# Minibinder substitutions against a T9SS type A sorting domain-containing protein

The target was a T9SS type A sorting domain-containing protein from Flavobacteriaceae.

Target sequence: MSKMWYITTVDGFKYYSEVDVAIKPSVLYAISPNPAINQITVSYKLNEVGSAYLMILGSYGTTNDSNNYVLDLNSTETTIDISNYPNGFYTVALICNGQIIDAKNLVKQ

Starting binder sequence: DVKVKIVIGPLLYSSSDENAVILNILVNIDNIIVVIKLYKNGGYKIFSDLGEELSEEQLKILKEIAKEQREEVEKL

Co-folded model of the target and the binder:
């Protein structure tokens, strides 16, 4: 199976296809609790990765407000203190070997 | 040829702050992780995750992604 990723340019469309993965991919399972107040636990499976981190993208300001959380490659979950995060919506992305694996929404209250 | 993977975040509702981000777009472009932030005021900014410099061709592509996604948001 393959996915096609594309971009629209002023001059037209360019198409890119993703090569089918023959090995077990890493997975982003869940964020709990969601909505959250003070902390979240992010669950995942890391498969044959040399590096992994979570990127959390916020809803405020004109400054770069992403927070990257380096993951223990032997772990299946990590707990993040978000008590200082402004209330609102966030994107939590799993990035492995410099590639975006998946992303999920987080509601901070 | 440039390879691109795009993850479109959820619409971020804000009722009061013109500088609020309304959409985060996460992009893998040429093995660089980039975030495009669309703002309520109509502007956008492009950030490379590790502070990598982006080529003019890469920036052109990212700017076009920002414009296309702004148009998609405005249809809603």
């Amino acid at each position: 199976m393959s996915k096609m990723w594309y971009i629209t340019t002023v001059d037209g469309f360019k198409y890119y296809s993703e090569v089918d993965v023959a090995i077990k991919p890493s997975v982003l399972y869940a964020i709990s609790p969601n909505p959250a107040i003070n902390q979240i636990t992010v669950s995942y499976k890391l498969n044959e990765v040399g590096s992994a981190y979570l990127m959390i993208l916020g809803s405020y300001g004109t400054t770069n407000d992403s927070n990257n959380y380096v993951l223990d490659l032997n772990s299946t979950e990590t707990t993040i203190d978000i008590s200082n995060y402004p209330n609102g919506f966030y994107t939590v992305a799993l990035i492995c070997n410099g590639q975006i694996i998946d992303a999920k929404n987080l509601v901070k209250q | 040829d440039v390879k691109v993977k795009i993850v479109i975040g959820p619409l971020l509702y804000s009722s009061s702050d013109e500088n609020a981000v309304i959409l985060n777009i996460l992009v893998n472009i040429d093995n660089i992780i980039v975030v495009i932030k669309l703002y309520k005021n109509g502007g956008y900014k492009i950030f490379s995750d590790l502070g990598e410099e982006l080529s003019e061709e890469q920036l052109k592509i990212l700017k076009e992604i920002a414009k296309e996604q702004r148009e998609e948001v405005e249809k809603l």

No binding measurements were used here; every structure and outcome was predicted.

## Design 1: P10L, K45S, E68R

The binder's P10 rested against target N105, while K45 and E68 only grazed target T62 and T8. Together, the substitutions were predicted to favor binding, and this became the working design.

The pose shifted, and L10 packed against target T91, A103 and K104; S45 and R68 stayed peripheral. Binder N24 switched its hydrogen bond from target G58 to T91. Leucine offers more nonpolar surface and suits a strand better than proline, which may explain the gain, though it was not tested alone.

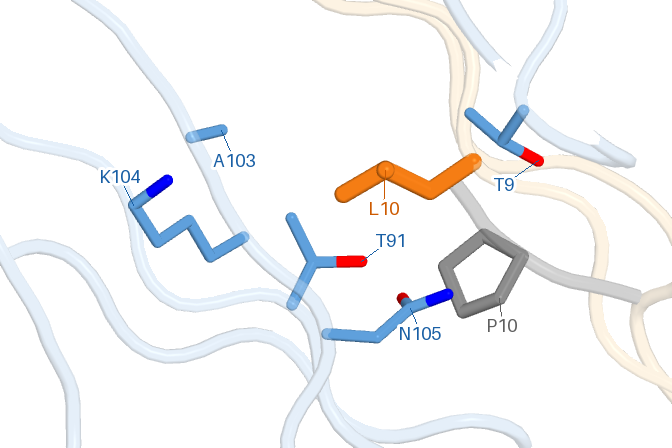
P10L near target T91, A103, K104 and N105, with the old side chain gray, the new one orange and target residues blue. Dashes in these pictures mark polar contacts in a single prediction; the text follows the consensus of the predictions, so the two can differ.

## Design 2: K5T, I8F

Binder K5 brushed target S17 and Q99, and I8 brushed target D102 and A103. Predicted binding was about equivalent, so the working design stood.

In a shifted pose, T5 packed against target S17 and F8 scarcely reached target K3. The larger ring apparently found little to pack against.

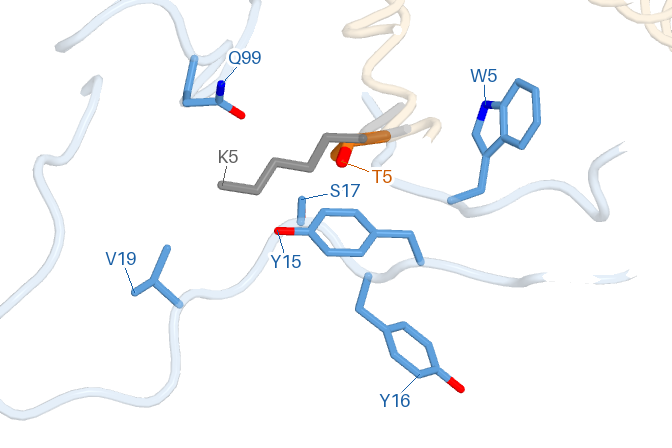
K5T near target Y15, Y16, S17 and Q99.

## Design 3: K5T, Q69A

Binder K5 had only glancing contact with target S17 and Q99, and Q69 lay against target Y6. The computed verdict was stabilizing for binding, and both substitutions were kept.

T5 now paired its backbone with target S17, A69 packed against target F13, and binder I6 reached target I100. Threonine favors strands, and the small alanine may have let the helix settle closer. Since K5T had brought no gain alongside I8F, its value probably depended on context.

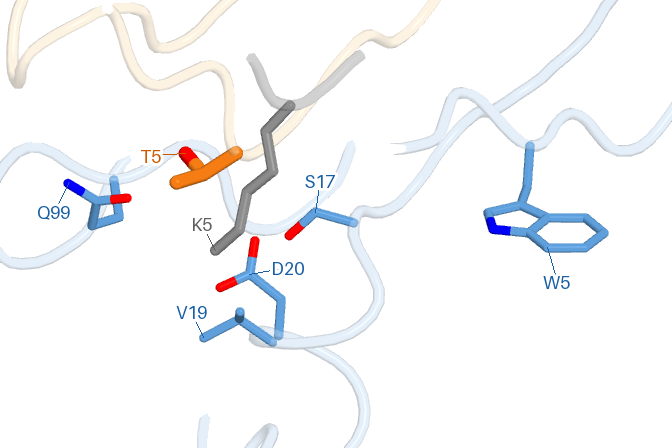
K5T near target S17, V19, D20 and Q99.

## Design 4: V7L, D49N

Binder V7 packed against target Y15 and paired with its backbone. D49 hydrogen-bonded to target Y53 and N68 and touched M55. Predicted binding went down, and the pair was dropped.

L7 paired with target M4 instead, and binder T5 lost its backbone pairing with target S17. N49 kept the aspartate's partners and added target S66. The disturbed strand pairing seemed the likelier cause, although the substitutions were not separated.

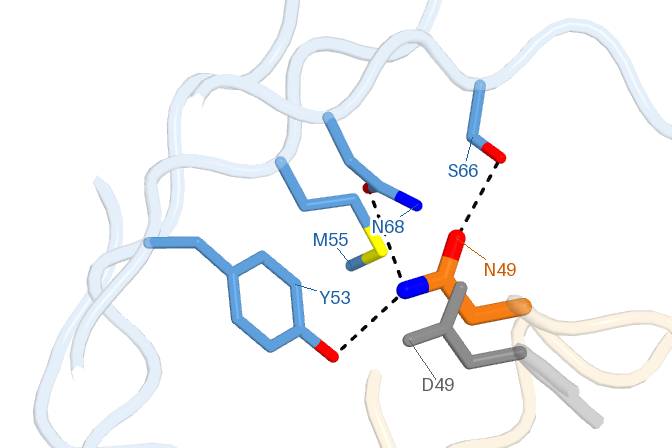
D49N near target Y53, M55, S66 and N68.

## Design 5: V21T, L76F

Binder V21 paired its backbone with target S59 and packed against S59 and Y60; L76 had no lasting contact. With both substitutions, the target was expected to be held about equally tightly, and neither was adopted.

T21 kept the S59 contacts but lost Y60, while F76 touched target T9. Threonine resembles valine in shape, which probably preserved the backbone bond.

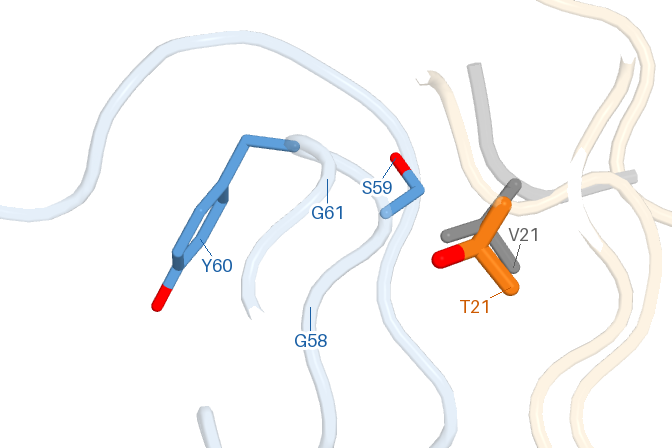
V21T beside target G58, S59, Y60 and G61.

## Design 6: L23I, I33M, D49N

Binder L23 packed against target F13, and I33 against target I95 and I100. D49 bonded to target Y53 and N68 and touched M55. Modelling suggested that the set greatly hindered recognition, and it was discarded.

I23 hardly reached F13, and N49 retained only Y53, although M33 added target M55. Looser F13 packing and the lost N68 bond could both have contributed.

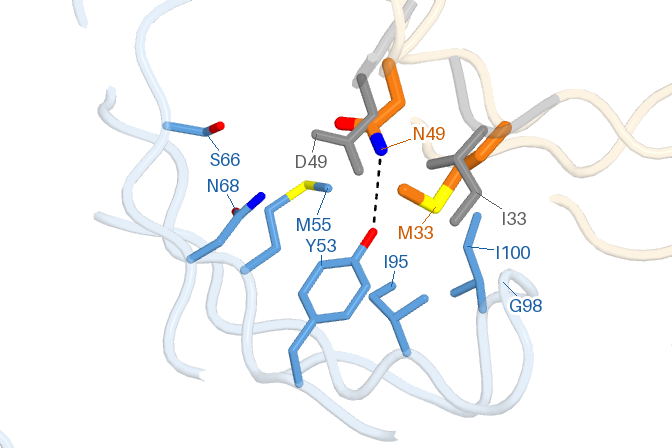
I33M and D49N near target Y53, M55, N68, I95 and I100.

## Design 7: I8V

Binder I8 packed against target I100 and D102. Shortening it to valine was predicted to be unfavorable for binding, so isoleucine stayed.

V8 only skimmed target I100 and A103. Binder T5 also lost its pairing with target S17, and binder I33 lost target I100. In this pose, isoleucine's extra carbon seemed to help seat the strand and support neighboring contacts.

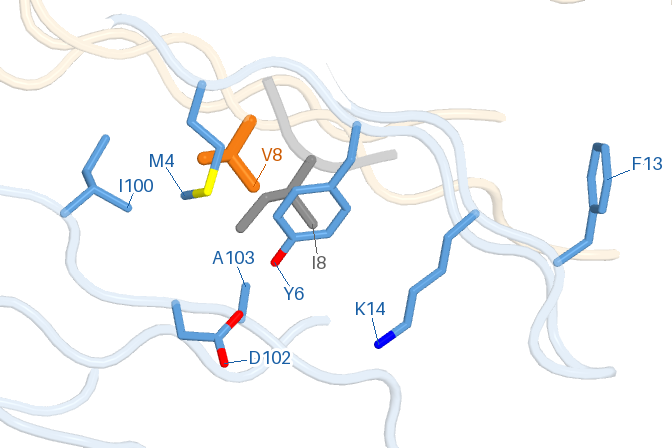
I8V near target K14, I100, D102 and A103.

## Design 8: I8K, L10Y, L23F

Binder I8 lay against target I100 and D102, L10 against target T91, A103 and K104, and L23 against target F13. Computed binding was far worse than for the working design, which was retained.

No reliable pose emerged, so contacts could not explain the result. A new charge and bulky rings may have been too much for these packed positions.

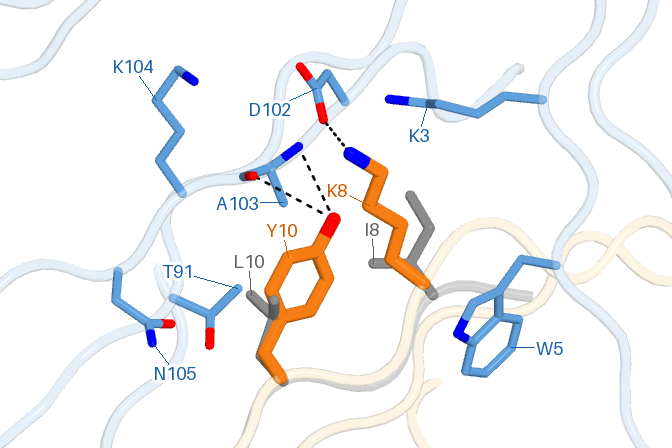
L10Y and I8K near target T91, D102, A103, K104 and N105.

## Design 9: I61V, R68K

Neither I61 nor R68, both in the binder's helix, made a persistent target contact. The pair was modelled as neutral for binding and was not carried forward.

V61 touched target M1, and K68 remained free. These conservative changes probably lay too far from the main interface to matter.

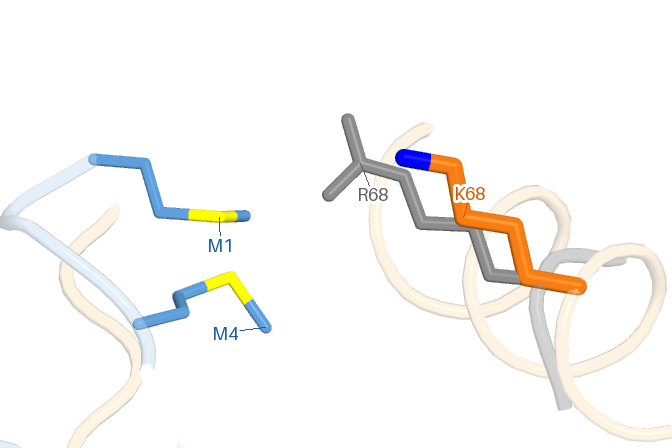
R68K with target M1 and M4.

## Design 10: V7I, L26Q

Binder V7 paired with and packed against target Y15, while L26 sat on target L57 and I100. Predicted binding fell sharply, and both substitutions were dropped.

The complex could not be placed with confidence. A polar amide on the hydrophobic L57 and I100 surface was a plausible cause, but V7I could not be excluded.

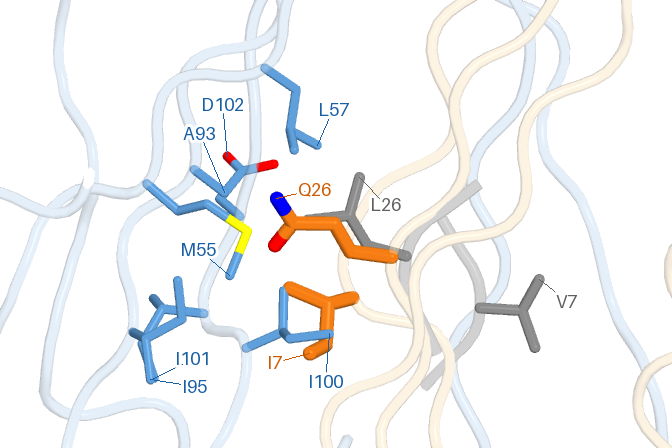
V7I and L26Q, laid onto the earlier design's pose, near target M55, L57, A93 and I100.

## Design 11: I6K, L76Q

Binder I6 packed against target I100, and L76 had no stable partner. With these substitutions, the target was expected to be held more tightly, and this became the working design.

K6 kept I100, added target Y16 and hydrogen-bonded to the I100 backbone. Binder I8 gained target K14, while Q76 stayed off the target. Lysine was the likelier contributor, since its long chain can pack while its amine reaches a backbone carbonyl.

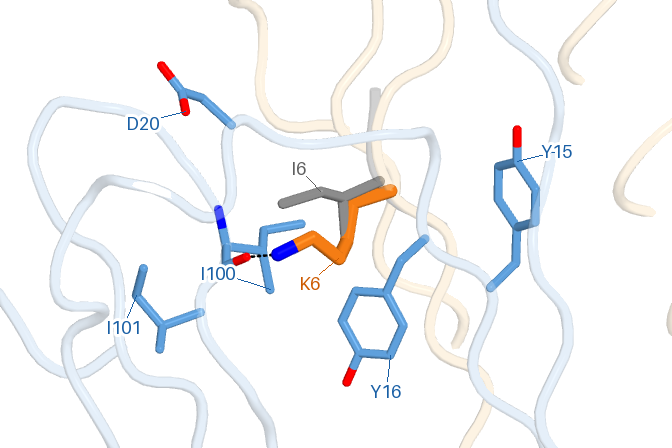
I6K near target Y16, D20, I100 and I101.

## Design 12: L23M

Binder L23 packed against target F13. Modelling suggested that methionine enhanced recognition, and it was carried forward.

M23 kept the same partner. Binder L26 gained target A93 and binder I61 gained target M1, while binder L11 lost target G12. The flexible, unbranched side chain may have fitted the ring more comfortably, consistent with the poor predictions for sets containing isoleucine or phenylalanine here.

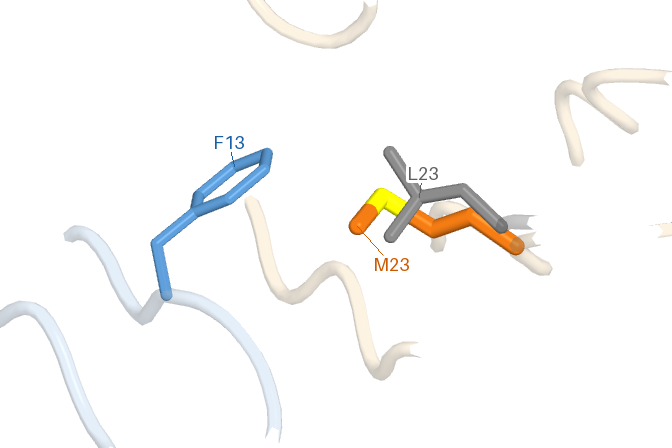
L23M beside target F13.

## Design 13: K6N, L26A, D49V

In the working design, K6 packed against target Y16 and I100, bonded to the I100 and I101 backbone, and formed a salt bridge with target D20. L26 covered target L57, A93 and I100, and D49 bonded to target Y53 and N68. The set was predicted to be unfavorable for binding and was not kept.

N6 and A26 each retained only I100. V49 gave up the Y53 and N68 bonds, though its backbone bonded to target N64, and binder N28 lost target I100. Losses of charge, packing and hydrogen bonding probably shared the cost.

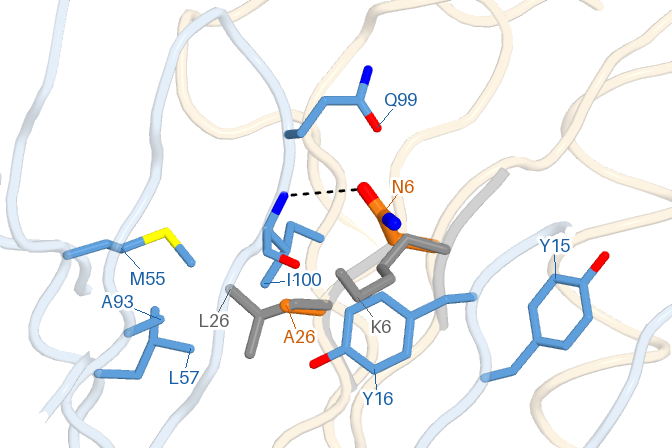
K6N and L26A near target Y16, L57, A93 and I100.

## Design 14: S15D

S15, in a binder loop, had no lasting contact with the target. Computed binding was equivalent with aspartate, and the working design was unchanged.

D15 also found no partner, so its charge presumably faced solvent.

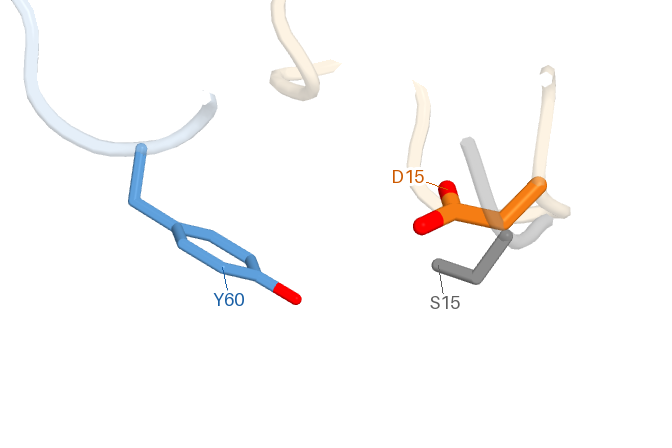
S15D with target Y60.

## Design 15: L10S, I65S

Binder L10 packed against target A103, K104 and N105, and I65 against target M1. The predicted verdict was strongly destabilizing for binding, and the pair was discarded.

S10 hydrogen-bonded to target T91 and N105 but left A103 and K104, and S65 touched target M4. Binder L11 lost its backbone pairing with target D11, and binder K6 lost its bond to target I100. The new polar contacts apparently could not replace nonpolar packing.

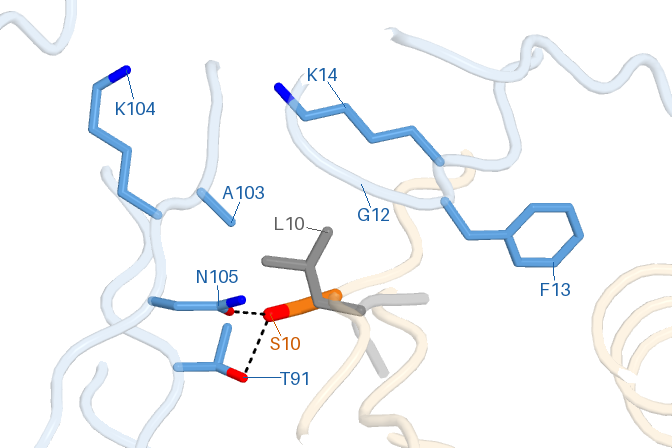
L10S near target T91, A103, K104 and N105.

## Design 16: G9I, Y13L, V35I

Binder G9 paired its backbone with target F13, Y13 packed against target F89, and V35 against target L57. Predicted binding dropped steeply, so the working design stood.

I9 paired with target F13 and K14, L13 kept F89, and I35 added target M55. However, binder V7 and L11 lost their backbone bonds to target Y15 and D11. A branched side chain in place of glycine may have distorted the strand, though G9I was not isolated.

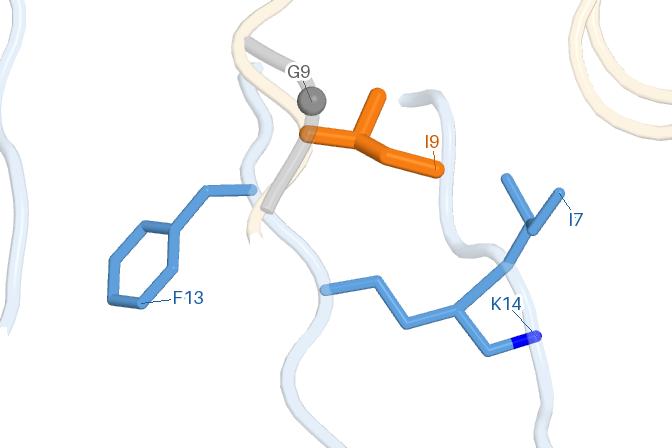
G9I near target I7, F13 and K14.

## Design 17: N28Q, K37R

Binder N28 bonded to the backbone of target G98 and I100 and packed against Q99 and I100. K37 bonded to the target G58 backbone and formed a salt bridge with target D65. With both substitutions, the target was expected to be held far more weakly, and neither was adopted.

Q28 bonded to Q99 and I100 but lost G98, while R37 traded D65 for the target T63 backbone. Binder L26 also lost target A93 and I100. Both replacements preserved the general chemistry, so their extra length probably spoiled the geometry.

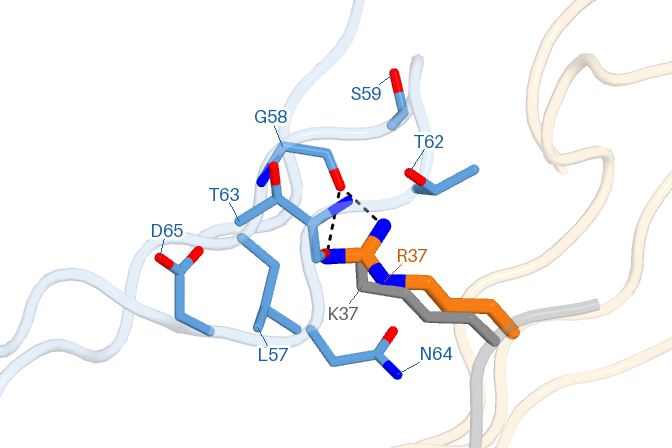
K37R near target G58, T63 and D65.

## The final design and what the target favors

Design 12 was the best overall, carrying K5T, I6K, P10L, L23M, K45S, E68R, Q69A and L76Q. It was predicted to bind far better than the starting design, with a confidently modelled interface.

Final binder sequence: DVKVTKVIGLLLYSSSDENAVIMNILVNIDNIIVVIKLYKNGGYSIFSDLGEELSEEQLKILKEIAKRAREEVEKQ

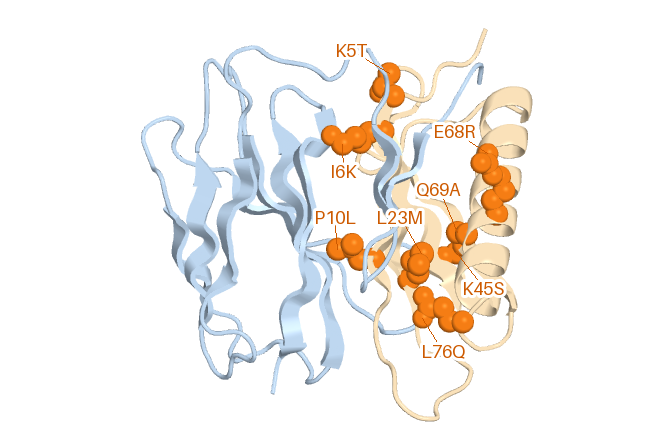
The final complex, with the target pale blue, the binder pale orange and side chains that differ from the start as orange spheres.

The predictions favored a first strand whose backbone paired with the target, through binder T5, V7, G9 and L11 opposite target S17, Y15, F13 and D11. Along it, they preferred a long, positive side chain at position 6 for target D20 and I100, isoleucine over valine at 8, and leucine at 10 against target A103 to N105.

They also favored nonpolar cover: flexible methionine at binder position 23 on target F13, and aliphatic residues at 26, 33 and 35 over target L57, A93, I95 and I100. Around this patch, binder N28 reached the backbone of target G98 and I100, K37 paired with target D65, and D49 bonded to target Y53 and N68.

Most of the evidence on what to avoid came from combined substitutions. The predictions disfavored designs with larger residues at binder positions 7 or 9, small or polar ones at 10 or 26, longer ones at 28 and 37, or no acid at 49. Positions 15, 68 and 76 appeared tolerant of the changes tried.